# A Small Helical Binder on the Surface of Translation Initiation Factor IF-3

## The target surface

The target is translation initiation factor IF-3 from Bacillota, a protein that helps bacterial ribosomes start translation correctly. The chain shown may be only one domain of it.

Target sequence: MFTRRFFCGGVIIKELLINEEIRAKDVRLIDAEGNQIGVVPISRALEMANEKKLDLVNISPNANPPVCKILDYGKYRYDSLKKEKESRKNKKL

The binder is a minibinder of 91 residues, built from short helices.

Starting binder: SLSPAEENLMIDILVLLMDVRFGLSLTQQEELRKALEGVKTGDELIAVVKKVGGDSISDKLINKLRKKADKVTNPEVLKNAIDMHINAVAN

A model of the two together, with the target as the first chain:
Amino acid sequence: MFTRRFFCGGVIIKELLINEEIRAKDVRLIDAEGNQIGVVPISRALEMANEKKLDLVNISPNANPPVCKILDYGKYRYDSLKKEKESRKNKKL
Amino acid sequence: SLSPAEENLMIDILVLLMDVRFGLSLTQQEELRKALEGVKTGDELIAVVKKVGGDSISDKLINKLRKKADKVTNPEVLKNAIDMHINAVAN
């Protein structure tokens, strides 16, 4: 299992696997509202995420089956980076 | 060897912890991961989340987490949810 990392502004950013990057036959699916749908085929989970125009995100890669949640991953990344940049801008000696 | 109900509670807590994480800065996310390592009870979990998250965590999210944590009678449920959270973001 590989977890991607990259450096942005001196911060280590860990990328979660999303959508077609998820290499499992079945996933435990959590919908956008946080309800447990249950264990479903990956194709079903991807279909449900696409219907909401959101992403399927693996939030527990070590679980079997992996636990995946439907959410806007781009917004998550943007918000996390924005909050970190604001924290660094306010930092002082 | 969790029952189906215990597994569902464990997953609910994991999801709420990831919702907490998603509302934090990257620095706060690492602070949360470290602080969670010592947590054994629901009261400790809530205290850690409030301490690390401060104003970043809504009262609504805290209340949801508290409701689920209060249902835990088997301590393995909380331990496993925390371990799954920590491992999702480690290395």

The surface it covers mixes oily and charged ground. Strands supply Ile30, Val67 and Leu71, with Arg28 and Lys14 nearby. Loops add Leu16, Gln36, Ile59 and Ser60, and a helix contributes Tyr76, Lys83 and Glu84. The binder's helix 1 does most of the covering, the start of its helix 2 meets Glu84, and the end of its helix 5 lies near Lys14 and Ser60. Both the structures and the effects on binding described here come from a prediction model: they are presumably sensible estimates, but nobody has measured them.

## Helix 1 across the strands

One variant carries tyrosine in place of Leu14, alanine in place of Val15 and leucine in place of Gly23. It is predicted to weaken binding greatly, so the parent stays. There, Leu14 packs against the target's Val67, Val15 against Ile30, and the backbone of Gly23 hydrogen-bonds to Lys83. The model finds no dependable placement for the variant. Alanine offers Ile30 less nonpolar surface than valine, which may be part of the cost, but the three replacements cannot be separated.

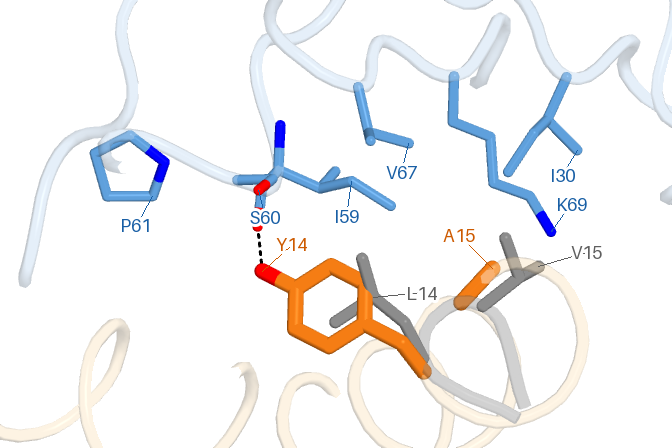
Close-up of tyrosine in place of Leu14 and alanine in place of Val15, with old side chains gray, new ones orange and target residues, including Ile30 and Val67, blue. In every panel, a dashed line is a polar contact in that particular model; the discussion ignores those that don't recur across predictions.

With aspartate in place of Asn8, also on helix 1, the variant is predicted to bind about as well as the parent, which is kept. The contact here is a hydrogen bond from the binder's backbone to the target's Gln36, and it is present before and after. Because the side chain does not make that bond, exchanging it probably matters little.

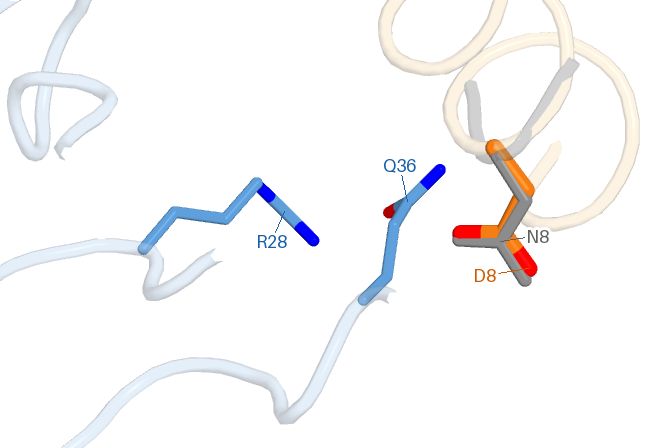
Close-up of aspartate in place of Asn8, with the target's Arg28 and Gln36.

## The far end of helix 5

Aspartate in place of Asn87, near the end of helix 5, is predicted to strengthen binding, and this variant becomes the new parent. Asn87 makes only slight contact with the target's Asn62; Asp87 touches Asn62 and Lys14, both lightly. The replacement does bring a negative charge near a positive lysine, but contacts this faint do not really explain the gain.

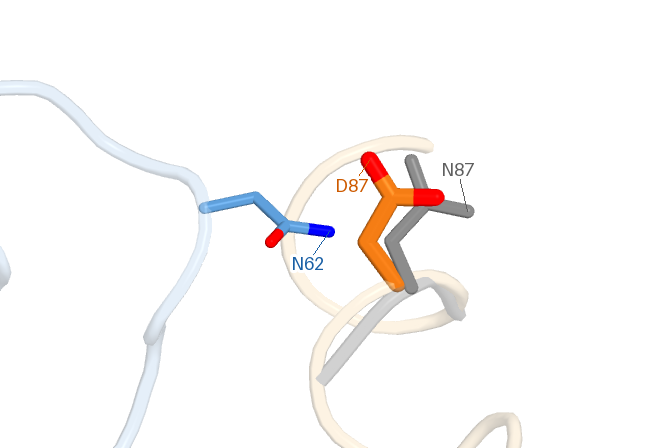
Close-up of aspartate in place of Asn87, with the target's Asn62.

## Along helix 1, from Tyr76 to Arg28

The variant with asparagine in place of Phe22 and lysine in place of Met84 is predicted to weaken binding severely, and the parent is retained. Phe22, on helix 1, packs against the target's Leu16, Leu71 and Tyr76, while Met84, on helix 5, lightly touches Ser60, Ala63 and Val67. No reliable pose emerges for the variant. Polar asparagine is likely a poor substitute for an aromatic ring among such oily neighbors, though lysine at 84 may share the blame.

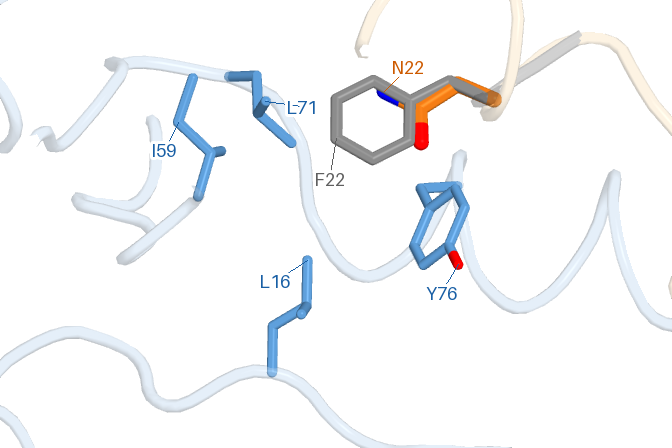
Close-up of asparagine in place of Phe22, the variant laid onto the parent's pose, with the target's Leu16, Ile59, Leu71 and Tyr76.

Serine in place of Asn8, valine in place of Leu14 and lysine in place of Met18 together are predicted to weaken binding by a wide margin; the parent does not change. In it, Asn8 holds Gln36 through its backbone, Leu14 packs on Val67, and Met18 packs on Ile59. The variant's placement is too uncertain to read. A charged lysine beside the target's Ile59 seems unfavorable, but no single replacement can be held responsible.

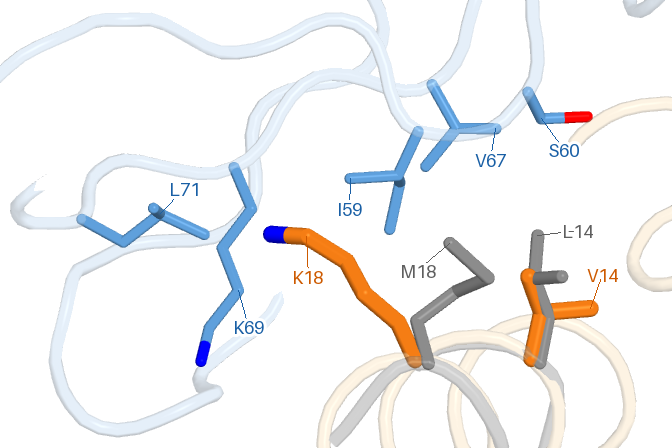
Close-up of lysine in place of Met18 and valine in place of Leu14, the variant laid onto the parent's pose, with the target's Ile59, Val67 and Leu71 among the residues drawn.

A variant with aspartate in place of Ile11 as its sole replacement is predicted to weaken binding drastically, leaving the parent in place. Ile11 sits on helix 1 and packs against the target's Arg28, Gln36 and Val67. With aspartate, the model loses confidence in the pose. Although a negative charge might seem welcome near Arg28, the loss of nonpolar packing probably outweighs it.

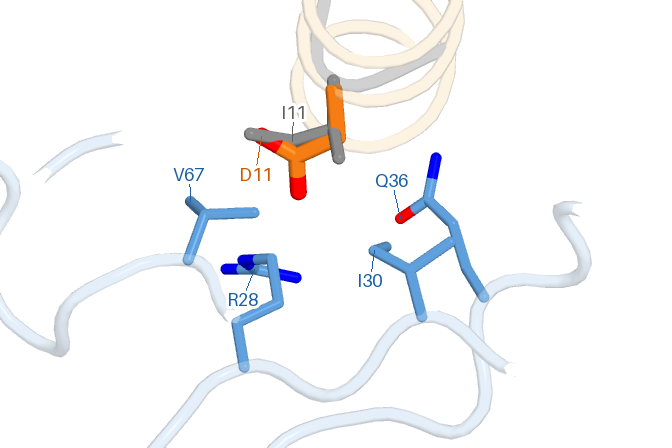
Close-up of aspartate in place of Ile11, the variant laid onto the parent's pose, with the target's Arg28, Ile30, Gln36 and Val67.

Glycine in place of Glu7, again a lone replacement, is predicted to weaken binding to a large degree, and the parent remains. Glu7, near the start of helix 1, forms a salt bridge with the target's Arg28. Glycine has no side chain to answer that positive charge, which likely accounts for much of the loss, though the variant has no trustworthy pose to confirm it.

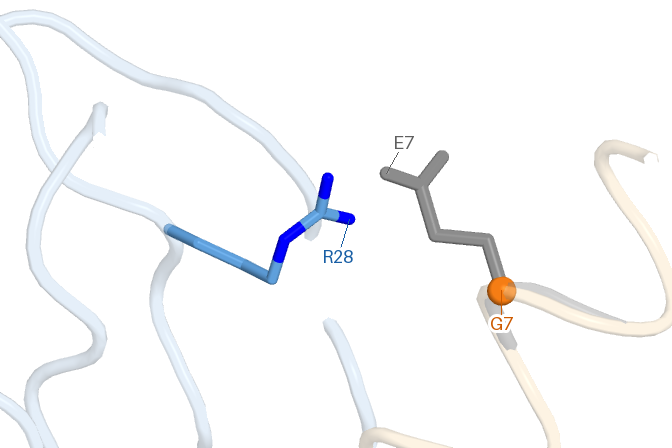
Close-up of glycine in place of Glu7, the variant laid onto the parent's pose, with the target's Arg28.

## The Ile59–Ser60 loop and the binder's chain end

The variant with aspartate in place of Glu7, phenylalanine in place of Leu14 and threonine in place of Asn91 is predicted to strengthen binding, and it becomes the parent. Asp7 keeps the salt bridge with Arg28. Phe14 still packs on Val67 and now also covers Ile59 and Ser60, whereas Thr91 only grazes Arg5, to which Asn91 hydrogen-bonds. Elsewhere, Phe22 gains Ile59 but loses Leu71, Ile11 loses Val67, Val15 loses Lys69, and the backbone of Asp87 bonds to Asn62. The broader aromatic surface at 14 is a plausible source of the gain, but the replacements arrive together.

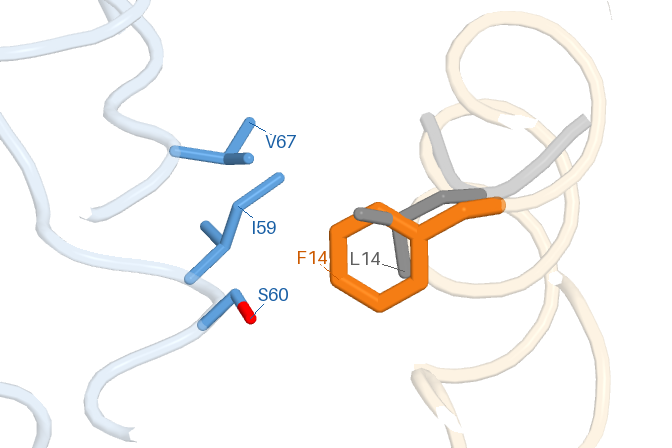
Close-up of phenylalanine in place of Leu14, with the target's Ile59, Ser60 and Val67.

Asparagine in place of Thr91, returning the starting residue to the chain end, is predicted to leave binding essentially unchanged, and the parent is kept. Thr91 brushes the target's Arg5; Asn91 brushes Lys14 instead. Both are small polar residues making marginal contact, so there is probably little to win or lose between them.

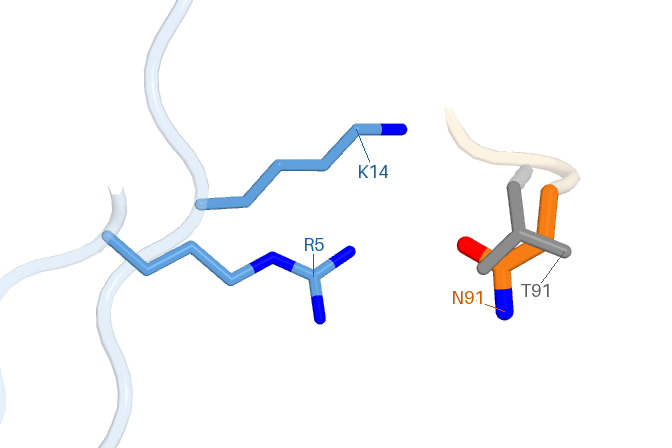
Close-up of asparagine in place of Thr91, with the target's Arg5 and Lys14.

## The Leu16, Leu71 and Tyr76 patch

Phenylalanine in place of Met18 and isoleucine in place of Phe22, two changes on helix 1, are together predicted to strengthen binding. This variant is the new parent. Met18 packs on Ile59 alone, while Phe18 reaches the target's Leu16, Ile59 and Leu71. Phe22 covers Leu16, Ile59 and Tyr76; Ile22 keeps only Tyr76. The aromatic coverage thus moves from position 22 to position 18, which may suit this oily patch better. The backbone bond from Asp87 to Asn62 disappears, and the pair's separate contributions remain unknown.

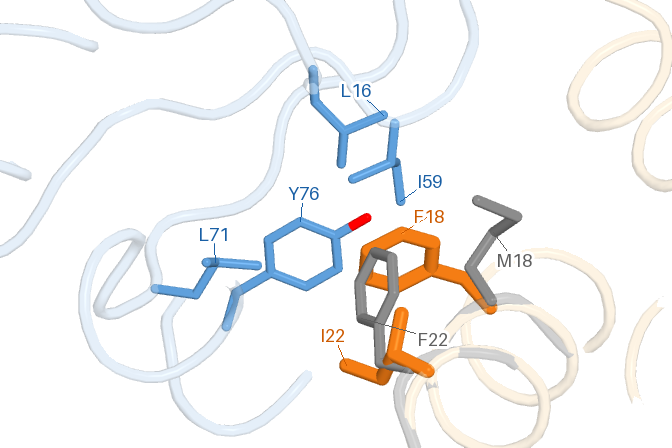
Close-up of isoleucine in place of Phe22 and phenylalanine in place of Met18, with the target's Leu16, Ile59, Leu71 and Tyr76.

## Around Ile30, Gln36 and Val67

A variant with tyrosine in place of Asp12, tryptophan in place of Val15 and methionine in place of Thr91 is predicted to weaken binding very markedly, so the parent carries on. Asp12 hydrogen-bonds to the target's Gln36, Val15 packs on Ile30, and Thr91 lightly touches several residues, including Arg5 and Lys14. The variant yields no dependable pose. Two much larger side chains on helix 1 may not fit against this surface, but which change does the harm is unresolved.

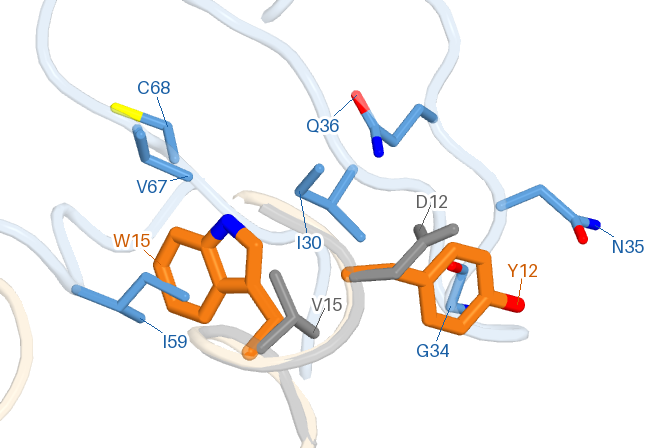
Close-up of tryptophan in place of Val15 and tyrosine in place of Asp12, the variant laid onto the parent's pose, with the target's Ile30, Gln36 and Val67 among the residues drawn.

Isoleucine in place of Phe14, made alone, is predicted to weaken binding heavily; the parent holds. Phe14 packs on Ile59, Ser60 and Val67, but Ile14 keeps no more than a light touch on Ser60. Met84 gains packing on Ala63, while the hydrogen bond from Asn8 to Arg28 is lost. The smaller, nonaromatic side chain likely leaves the oily surface poorly covered.

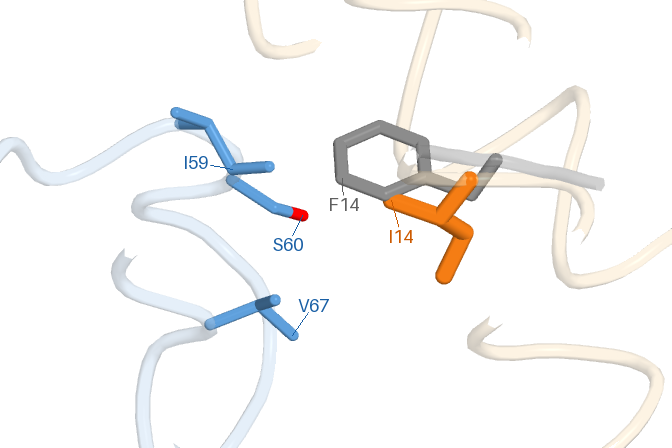
Close-up of isoleucine in place of Phe14, with the target's Ile59, Ser60 and Val67.

## Glu84, Ser87 and Asn62

With glutamine in place of Leu26 and asparagine in place of Asp87, the variant is predicted to bind about as strongly as the parent, which is not replaced. Position 26, on helix 2, keeps both its packing on the target's Glu84 and its backbone hydrogen bond to that residue. At 87, the aspartate's hydrogen bond to Asn62 gives way to one from the asparagine's backbone. Contact with both regions persists, which may be why so little changes; the negative charge at 87 shows no clear benefit here.

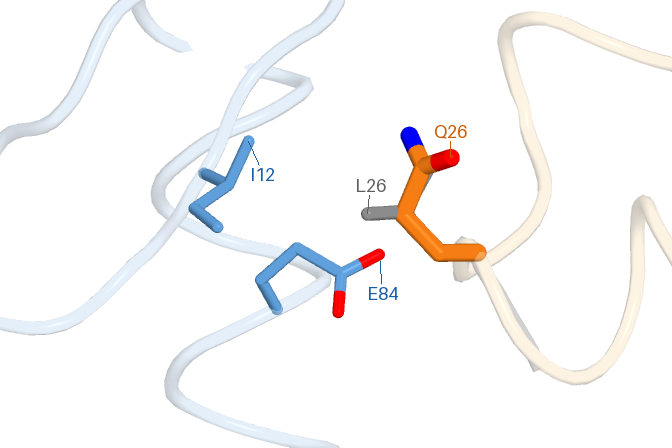
Close-up of glutamine in place of Leu26, with the target's Ile12 and Glu84.

Valine in place of Ile22, glutamate in place of Ser25 and proline in place of Asp87 are jointly predicted to weaken binding, plainly but not drastically. The parent is unchanged. Val22 still packs on Tyr76, and Glu25 gains a hydrogen bond to the target's Ser87. Pro87, however, loses Asn62 and only skims Lys14. Nearby, Ile86 gains a backbone bond to Asn62, while Ala88 and Val89 lose theirs to Lys14. Proline's rigid ring may disturb this end of helix 5, though the other replacements could contribute.

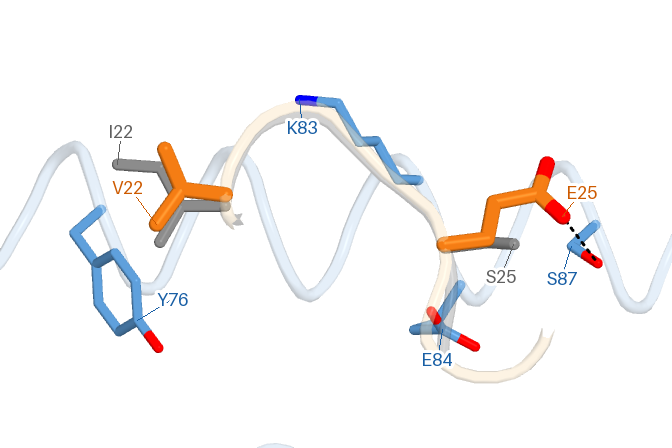
Close-up of glutamate in place of Ser25 and valine in place of Ile22, with the target's Tyr76, Lys83, Glu84 and Ser87.

## Back along helix 1

Lysine in place of Arg21 is predicted to make no real difference, and the parent is retained. Arg21 touches Ile59 only faintly, and Lys21 has no steady contact with the target. The positive charge is preserved and there is scarcely any contact to lose, which fits the flat result.

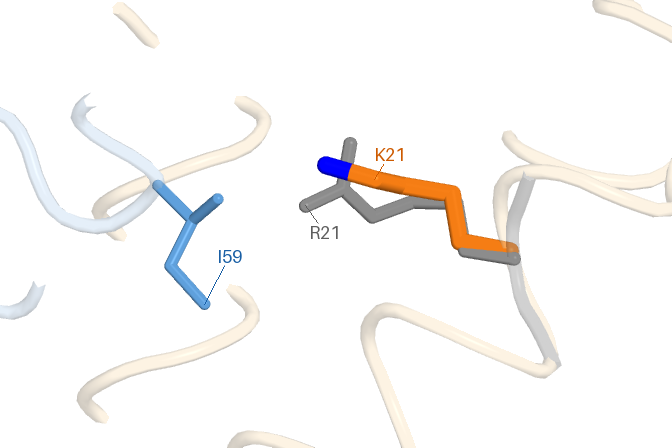
Close-up of lysine in place of Arg21, with the target's Ile59.

Leucine in place of Phe18, a single replacement, is predicted to weaken binding profoundly, so the parent stands. Phe18 packs on the target's Leu16, Ile59 and Leu71; Leu18 keeps only Ile59. Both residues are nonpolar, so the loss probably reflects the ring's greater size and reach.

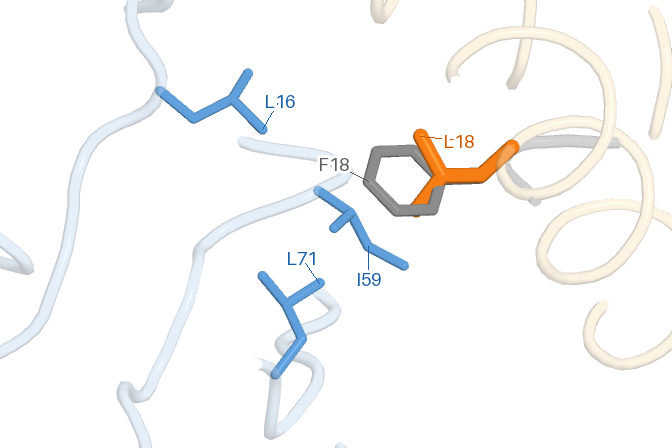
Close-up of leucine in place of Phe18, with the target's Leu16, Ile59 and Leu71.

The variant with glutamate in place of Ile11, tyrosine in place of Phe14 and glutamine in place of Arg21 is predicted to weaken binding enormously, and the parent remains. The binder also settles in a different pose. Ile11 leaves Arg28 and Gln36, while Glu11 forms salt bridges with Lys14 and Lys85, packs on Leu81 and lies near the like-charged Glu84. Phe14 gives up Ile59, Ser60 and Val67; Tyr14 packs on Arg77, Tyr78 and Leu81 and hydrogen-bonds to the backbone of Gly74. Gln21 makes no steady contact. Adding charge and polarity to the oily face of helix 1 probably undermines the original placement, but the replacements' shares are unknown.

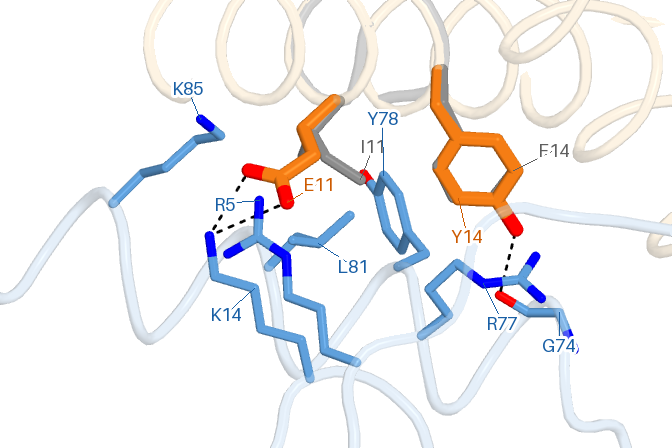
Close-up of tyrosine in place of Phe14 and glutamate in place of Ile11, the old binder laid onto the new pose, with the target's Lys14, Gly74, Tyr78, Leu81 and Lys85 among the residues drawn.

## The assembled interface

The best design is therefore the parent that has Asp7, Phe14, Phe18, Ile22, Asp87 and Thr91. It is predicted to bind far more strongly than the starting binder.

Best binder: SLSPAEDNLMIDIFVLLFDVRIGLSLTQQEELRKALEGVKTGDELIAVVKKVGGDSISDKLINKLRKKADKVTNPEVLKNAIDMHIDAVAT

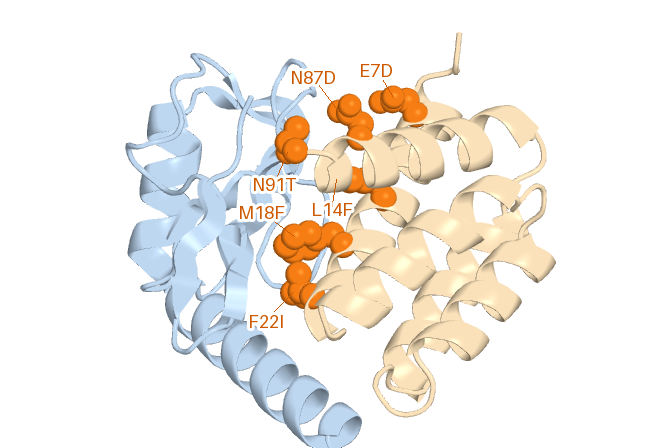
The whole complex, with the target pale blue, the binder pale orange and the side chains that differ from the start shown as orange spheres.

## What this target wants from a binder

The predictions favor a helix 1 with an oily face and a few well-placed charges. Positions 14 and 18 carry much of the interface, and both favor phenylalanine: 14 covers the target's Ile59, Ser60 and Val67, while 18 covers Leu16, Ile59 and Leu71. In the best design's setting, trading either ring for a smaller aliphatic side chain is, by itself, predicted to be very costly. Position 11 needs a nonpolar residue such as isoleucine, since aspartate alone is predicted to ruin it. Position 22 does well with isoleucine against Tyr76 when phenylalanine sits at 18.

Position 7 favors a negative side chain facing Arg28. Glutamate and aspartate both form the salt bridge, and glycine alone is predicted to do badly. Valine at 15, against Ile30, and aspartate at 12, bonded to Gln36, look worth keeping, but their replacements were tried only in combination.

Other places appear more forgiving. Aspartate is tolerated at 8, lysine at 21, and either threonine or asparagine at 91. At 87, aspartate helps in the early background, yet asparagine costs nothing visible later when paired with glutamine at 26. Proline at 87 is best treated with caution, as it appears only in a weaker combination.

What the predictions advise against is polar or charged side chains on the oily face of helix 1, and the loss of the negative charge opposite Arg28.